# Recognition of an Algimonas STAS/SEC14 Domain by a Three-Helix Minibinder

The target is a STAS/SEC14 domain-containing protein from Algimonas, and the sequence shown may be one domain of it. Every structure and every outcome here was computed by a prediction model; none was measured.

Target sequence: MNDLNTANLTAKFEAPIVWLSVNGPVDREETIQTIEWFETLGESQDSYQLYLEIPKMHFPDLGSVRKTFLSLADIMRGLEACEKCAVVTDSPFLRSTAKIEGTAMPQMEVDSFGIVDLARAEDWLEAA

The starting design is a minibinder of 63 residues.

Starting sequence: SEEEIARDTIITLTVFEYAYNHPELDGKELHDKAVAYAAKKLGISEEEVERGLEKMKKLDENN

Predicted complex (target, then binder):
């Protein structure tokens, strides 16, 4: 599985973990590339775990935030084979969101970790 | 406090829900309508919604 590298998003698969990093506002082209990348992964993998790194949240205005949410929502819709998602971020908003939404996810376990806690996040993903 | 962060998170998510569902809107119109929607849905004032949004924005900017 080849790595995905765009301006604001990178993804690589080192079985069984997808290492996904979002470092800025993800545009439509990047979203489509990421969706297609995950579709290709899902053709070869019955399950995988997700390490999702978002170091900080950009709050310039609702239009910009909507763009990011649309991108993330579109990507997440294609992740039916993902069993566990570790959200790695220091953003208090994203940490609180993961705590609130994680208990409501029916098919995916979600937890969050600080940026310095990479090893704990990886351990949690492998403890399936 | 954790309770304030959770409250401000829910406010922010509710505002984002409106923006997500109305891709035809932008700018001040989107902001004002999203705030009004969140206030009605959560049973709080629009001023409380604006305050929650600003607090969450500042909290995230400081991290």
């Amino acid at each position: 599985m080849n790595d995905l590298n765009t301006a604001n998003l990178t993804a690589k698969f080192e079985a069984p973990i997808v290492w996904l990093s979002v470092n800025g506002p993800v545009d439509r082209e990047e979203t489509i590339q990421t969706i297609e990348w995950f579709e290709t992964l899902g053709e070869s993998q019955d399950s995988y775990q997700l390490y999702l790194e978002i170091p900080k949240m950009h709050f310039p205005d609702l239009g910009s935030v909507r763009k990011t949410f649309l991108s993330l929502a579109d990507i997440m819709r294609g992740l039916e084979a993902c069993e566990k998602c570790a959200v790695v971020t220091d953003s208090p908003f994203l940490r609180s969101t993961a705590k609130i939404e994680g208990t409501a996810m029916p098919q995916m376990e979600v937890d969050s970790f600080g940026i310095v806690d990479l090893a704990r996040a990886e351990d949690w993903l492998e403890a399936a | 406090s954790e309770e304030e962060i959770a409250r401000d998170t829910i406010i922010t998510l509710t505002v984002f829900e409106y923006a997500y569902n109305h891709p035809e809107l932008d700018g001040k119109e989107l902001h004002d309508k999203a705030v009004a929607y969140a206030a009605k849905k959560l049973g709080i004032s629009e001023e409380e919604v604006e305050r929650g949004l600003e607090k969450m924005k500042k909290l995230d900017e400081n991290n």

It sat on the target with its first and third helices over a greasy patch formed by the target's Phe59 and Phe93. Binder Phe16, on helix 1, packed on both, and also on target Leu62, Val65 and Phe69. Nearby on helix 1, binder Thr9 hydrogen-bonded to target Ser96 and binder Tyr20 to target Arg77. On helix 3, binder Met56 packed on the two phenylalanines, while binder Asp60 hydrogen-bonded to target Ser91 and to the backbone of Phe93. Helix 2 contributed Leu30 and His31, both against target Leu62. In the loop between helices 1 and 2, the backbones of binder His22 and Leu25 hydrogen-bonded to target Arg66.

## Helix 3 above Phe59 and Phe93

The first variant carried two substitutions on helix 3: phenylalanine in place of Met56 and glutamate in place of Asp60. It was predicted to be strongly harmful, and the starting design remained the best so far. Met56 had packed on target Phe59 and Phe93, and Asp60 had held its hydrogen bonds beside them. The model could not place either new side chain with confidence, so the contacts give no reason, and the pair cannot be separated.

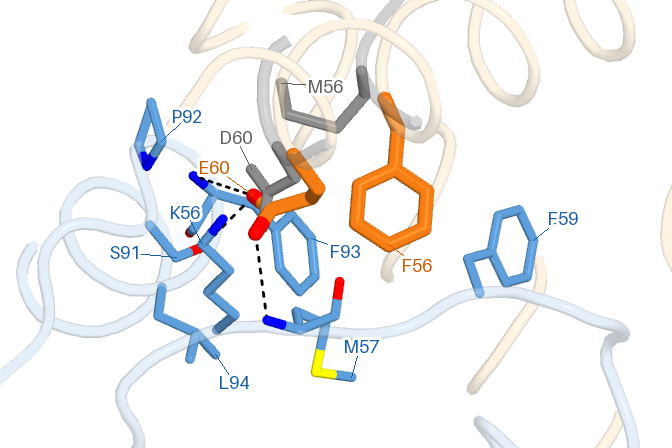
Phenylalanine in place of Met56 and glutamate in place of Asp60, near target Phe59, Ser91 and Phe93; the old side chains are gray, the new ones orange and the target's residues blue. Each close-up shows one of several predicted models, with close polar atoms joined by dashes; the description keeps to bonds found in a majority of the models.

## Along helix 1

The next variant placed tryptophan in place of Ala19, a small residue on helix 1 with only slight contact to target Arg66. The calculation found it essentially neutral, and the starting design was kept. Trp19 packed on target Leu62 and Arg66, but binder Val15, Phe16 and Leu30 all lost their packing on Leu62. The new contacts may simply have replaced old ones.

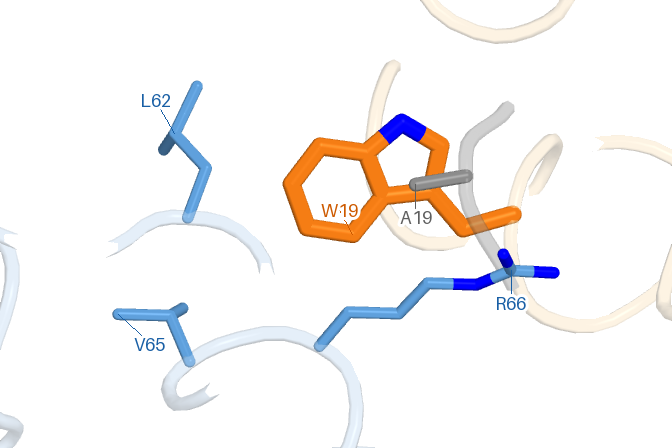
Tryptophan in place of Ala19, beside target Leu62, Val65 and Arg66.

Another variant put glutamate in place of Thr12. It underperformed the best design so far in silico and was set aside. Thr12 had packed on target Phe59 and Phe93; Glu12 kept only Phe93, and neighboring Thr9 lost its hydrogen bond to Ser96. A likely reason is that a negative charge is poorly suited to a surface made of two aromatic rings.

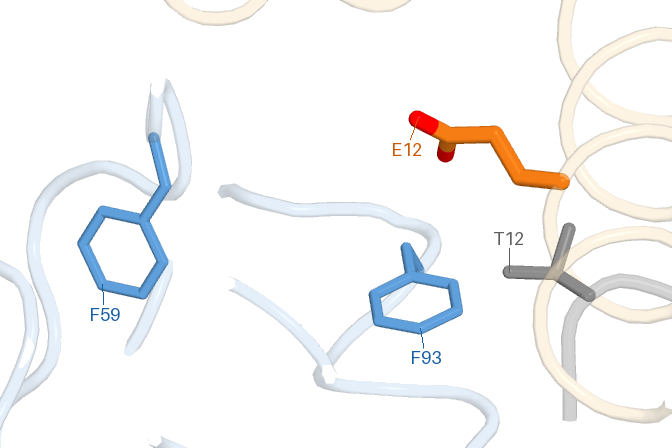
Glutamate in place of Thr12, facing target Phe59 and Phe93.

Farther along the same helix, a variant had phenylalanine in place of Tyr20. It was predicted to weaken binding, so the starting design stayed in place. Tyr20 had packed on target Leu70 and Ala73 and hydrogen-bonded to Arg77. Phe20 packed on Arg66, Phe69 and Leu70 instead, with no hydrogen bond. The two side chains differ only by a hydroxyl group, which suggests that a polar group is useful here.

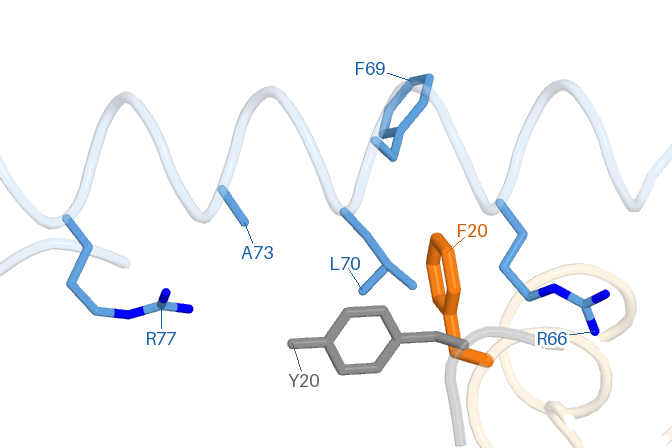
Phenylalanine in place of Tyr20, near target Phe69, Leu70 and Arg77.

## Around Phe16

Phe16 had the broadest packing of any residue in the starting design. One variant placed arginine in place of Phe16. It was strongly disfavored by the calculation and was not carried forward. The model gave no confident position for Arg16, so its contacts cannot be read. Still, a charged side chain would be expected to fare badly among target Phe59, Leu62, Val65, Phe69 and Phe93.

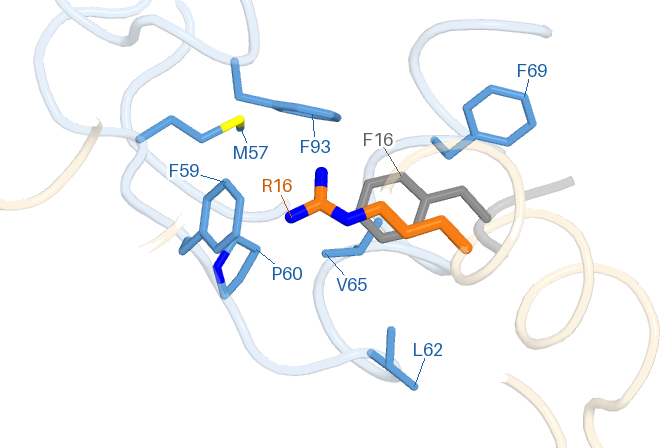
Arginine in place of Phe16, amid target Phe59, Leu62, Val65 and Phe93.

A further variant combined alanine in place of Phe16 with valine in place of Leu25. It was predicted to be harmful, and the starting design was retained. Ala16 made only slight contact with target Val65, a small remnant of the former packing. At position 25, the backbone hydrogen bond to target Arg66 was lost as well. Alanine's small size probably left the greasy surface uncovered, though the share owed to each substitution is unknown.

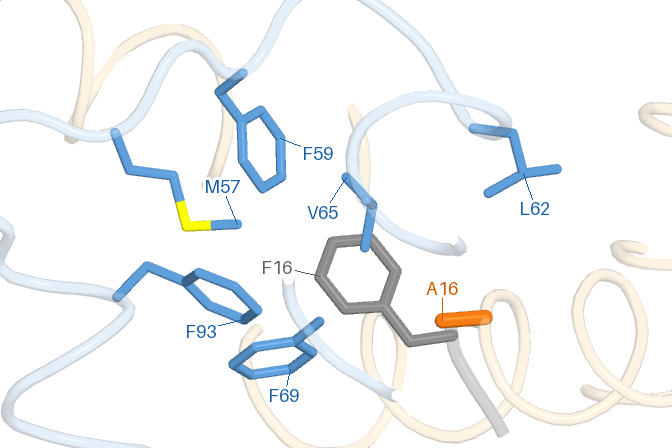
Alanine in place of Phe16, near target Phe59, Leu62, Val65 and Phe93.

## Across the interface from helix 1 to helix 3

Two distant positions changed together in the next variant: phenylalanine in place of Tyr20 and serine in place of Asp60. It was predicted to weaken binding, and the best design so far was unchanged. Phe20 again lacked the hydrogen bond to target Arg77. Ser60 kept a hydrogen bond to Ser91 but lost the one to the backbone of Phe93, along with the packing on Phe59 and Phe93. Since phenylalanine at position 20 had been unfavorable alone, the effect of Ser60 remains unresolved.

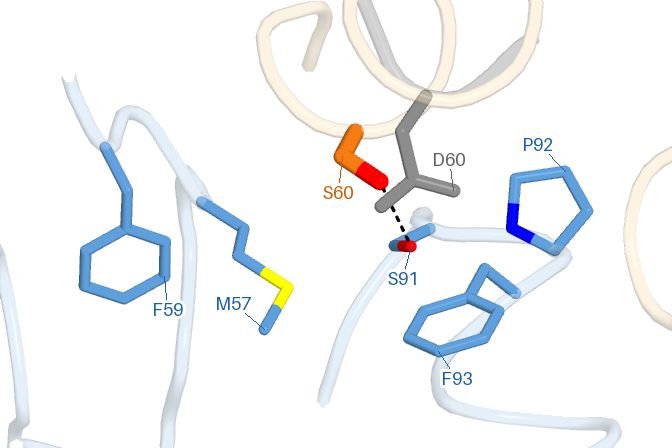
Serine in place of Asp60, near target Met57, Phe59, Ser91 and Phe93.

The following variant paired serine in place of Thr9 with phenylalanine in place of Tyr20. It underperformed in silico, leaving the starting design as the reference. Thr9 had packed on target Phe93, Ser96, Thr97 and Ile100 and hydrogen-bonded to Ser96. Ser9 only grazed Pro92 and Ser96. Losing threonine's methyl group may have reduced the packing, but Phe20 was present too, so the result does not isolate position 9.

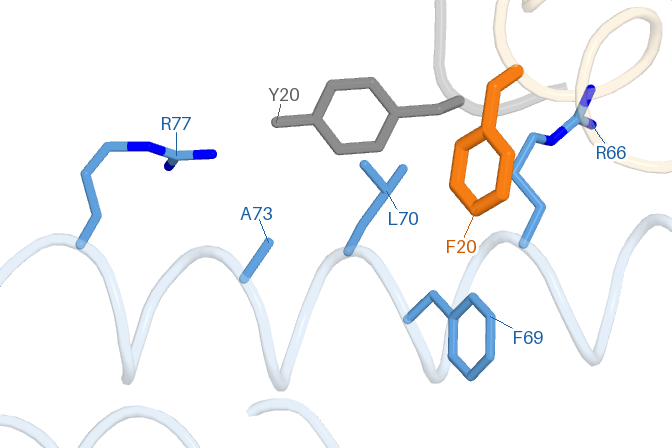
Phenylalanine in place of Tyr20, near target Arg66, Phe69, Leu70 and Arg77.

A different pair joined glutamine in place of Ala19 with phenylalanine in place of Met56. The calculation disfavored it strongly, and it was dropped. Neither new side chain was placed with confidence, so the contacts do not explain the result. Phe56 had now appeared in two strongly unfavorable variants, but never alone, so suspicion falls on it without proof.

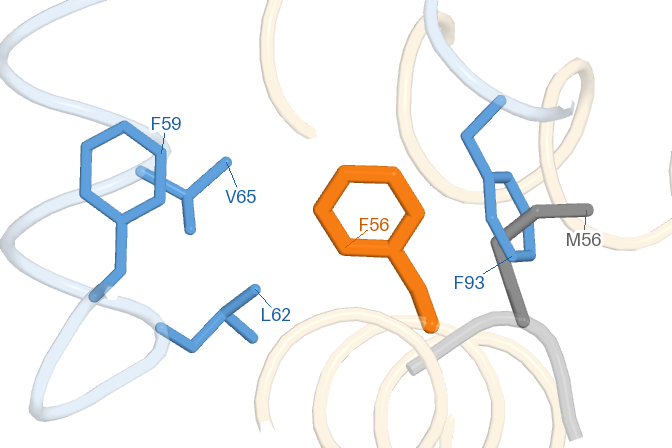
Phenylalanine in place of Met56, near target Phe59 and Phe93.

The next variant had isoleucine in place of Phe16 and valine in place of Leu59. It was predicted to be harmful, and the starting design was kept. Ile16 held on to target Val65 and Phe69 but lost Phe59, Leu62 and Phe93. Val59 still packed on Pro92, as Leu59 had. The narrower reach of Ile16 is a plausible cause, although the variant does not test it separately.

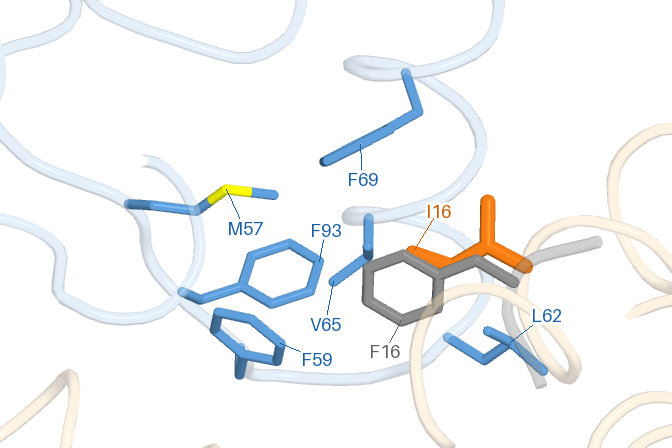
Isoleucine in place of Phe16, near target Phe59, Leu62, Val65, Phe69 and Phe93.

Another pair put methionine in place of Ile10 and tryptophan in place of Asp26. It was predicted to weaken binding and was not adopted. Met10 gained packing on target Ile100, while Trp26 made no more than the slight contact with Gly63 and Arg66 that Asp26 had made. These contacts do not explain the loss, nor show which substitution caused it.

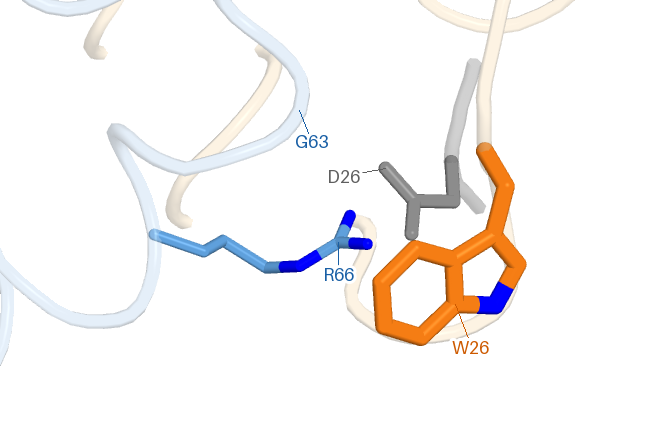
Tryptophan in place of Asp26, near target Gly63 and Arg66.

## Helix 3 beside Phe59 and Leu62

In the starting design, Leu53 on helix 3 had no steady contact with the target. The next variant placed tyrosine in place of Leu53. It outperformed the starting design in silico and became the best design so far. Tyr53 packed on target Phe59 and Leu62, and its side chain hydrogen-bonded to the backbone of Pro60. The larger side chain, with its polar hydroxyl, probably reached a surface that leucine had left untouched. Tyr20 also shifted, exchanging its contacts with Leu70 and Arg77 for packing on Ser71 and Asp74 and a hydrogen bond to Asp74.

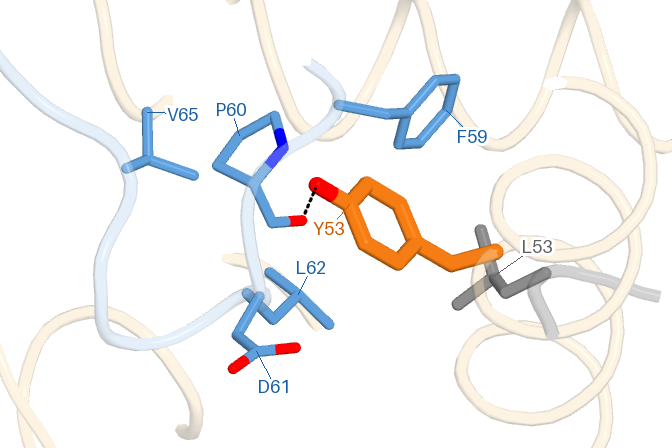
Tyrosine in place of Leu53, near target Phe59, Pro60 and Leu62.

## The Asp74 edge and helix 2

Building on Tyr53, a variant introduced histidine in place of Tyr20 and glutamine in place of His31. It was predicted to strengthen binding and became the best design so far, with all three substitutions carried forward. His20 kept the hydrogen bond to target Asp74 without the packing of Tyr20, consistent with a role for polarity at this position. Gln31 kept its packing on Leu62 and added Gly63. The gain belongs to the pair; neither substitution was tested alone.

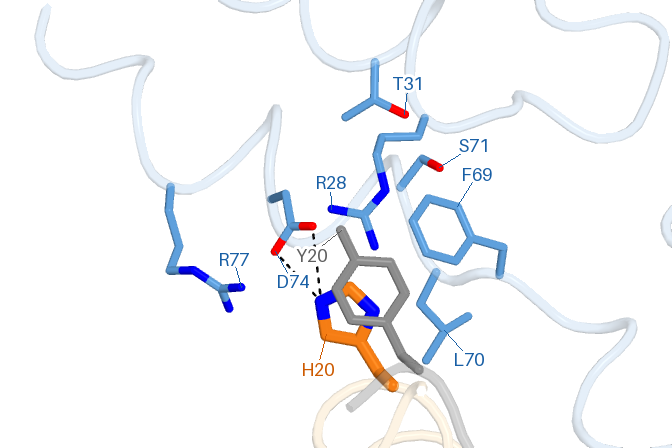
Histidine in place of Tyr20, near target Ser71, Asp74 and Arg77.

## The far half of helix 3

The next variant had aspartate in place of Glu61. The calculation found no real difference, and the best design so far stayed as it was. Both side chains only grazed target Phe59. The charge was unchanged and the contact slight, so a neutral result is unsurprising.

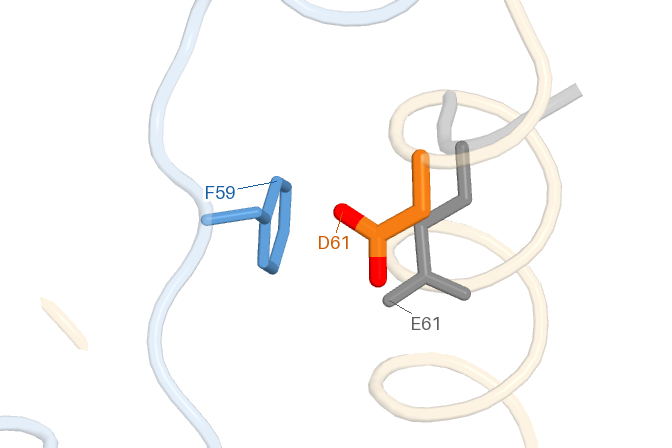
Aspartate in place of Glu61, near target Phe59.

A double variant then placed lysine in place of Tyr53 and leucine in place of Glu54. It was predicted to be harmless but no improvement, so Tyr53 and Glu54 were kept. Lys53 only grazed target Phe59, losing the packing on Leu62 and the hydrogen bond to Pro60, while Leu54 had no steady contact. The lost contacts would suggest a weaker design, and they do not explain the tie. Tyr53 may therefore be helpful without being the only workable choice.

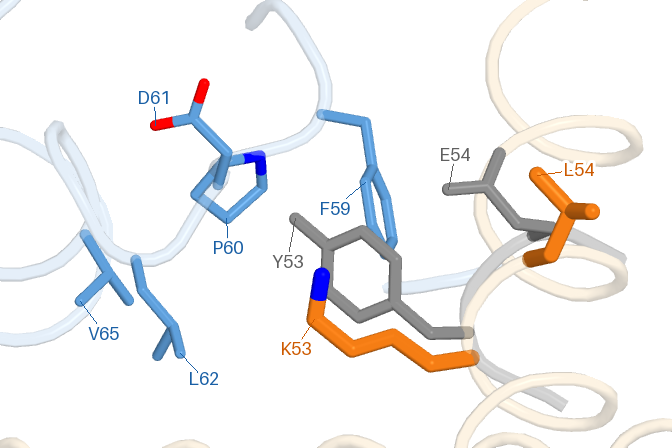
Lysine in place of Tyr53 and leucine in place of Glu54, near target Phe59, Pro60 and Leu62.

Close by, a variant carried valine in place of Lys57. It was strongly disfavored by the calculation, and Lys57 was retained. In the best design so far, Lys57 packed on target Phe59, Pro60 and Asp61 and formed a salt bridge with Asp61. Val57 kept only the packing on Phe59. Loss of the positive charge opposite Asp61 is the likeliest reason.

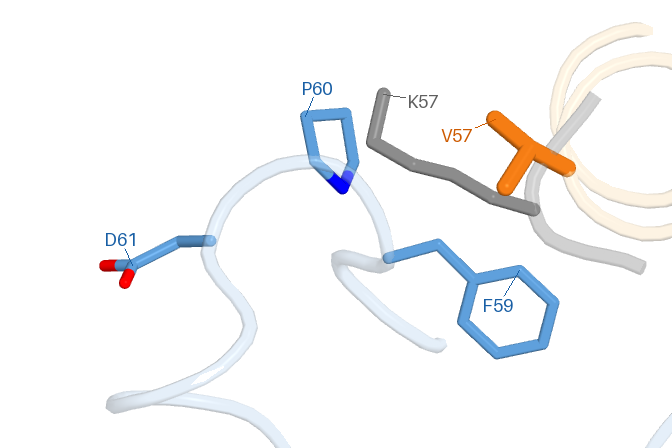
Valine in place of Lys57, near target Phe59, Pro60 and Asp61.

## The final complex

The best design overall carries tyrosine in place of Leu53, histidine in place of Tyr20 and glutamine in place of His31. It was predicted to be far better than the starting design, with a confidently modelled interface.

Final sequence: SEEEIARDTIITLTVFEYAHNHPELDGKELQDKAVAYAAKKLGISEEEVERGYEKMKKLDENN

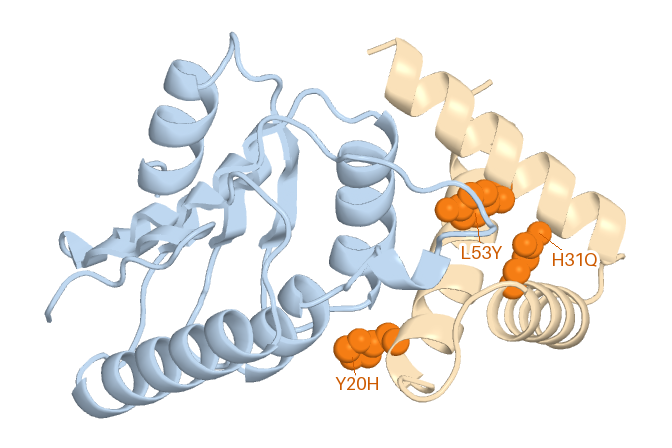
The whole final complex, with the target in pale blue, the binder in pale orange and the side chains that differ from the start as orange spheres.

## What this target wants from a binder

The predictions favor a large aromatic side chain at binder position 16, where phenylalanine covers the greasy surface around target Phe59, Val65 and Phe93. Arginine was strongly unfavorable there; alanine and isoleucine also did worse, though each came with a second substitution. Position 12, facing Phe59 and Phe93, favors threonine over a charged glutamate.

Around this greasy center, polar groups matter at particular places. Position 57 favors a positive charge near target Asp61, and uncharged valine is best avoided. Position 20 favors a side chain that can hydrogen-bond: phenylalanine did worse than tyrosine, while histidine appeared in an improved pair. Position 53 favors tyrosine over leucine, but lysine alongside Leu54 did about as well.

Other lessons are less certain. Keeping Met56 and Asp60 is prudent, since their replacements appeared only in unfavorable combinations. The same caution applies to Thr9. Positions 19 and 61 seem more tolerant: tryptophan at 19 and aspartate at 61 changed little. A new contact is not a gain in itself, especially when it displaces others.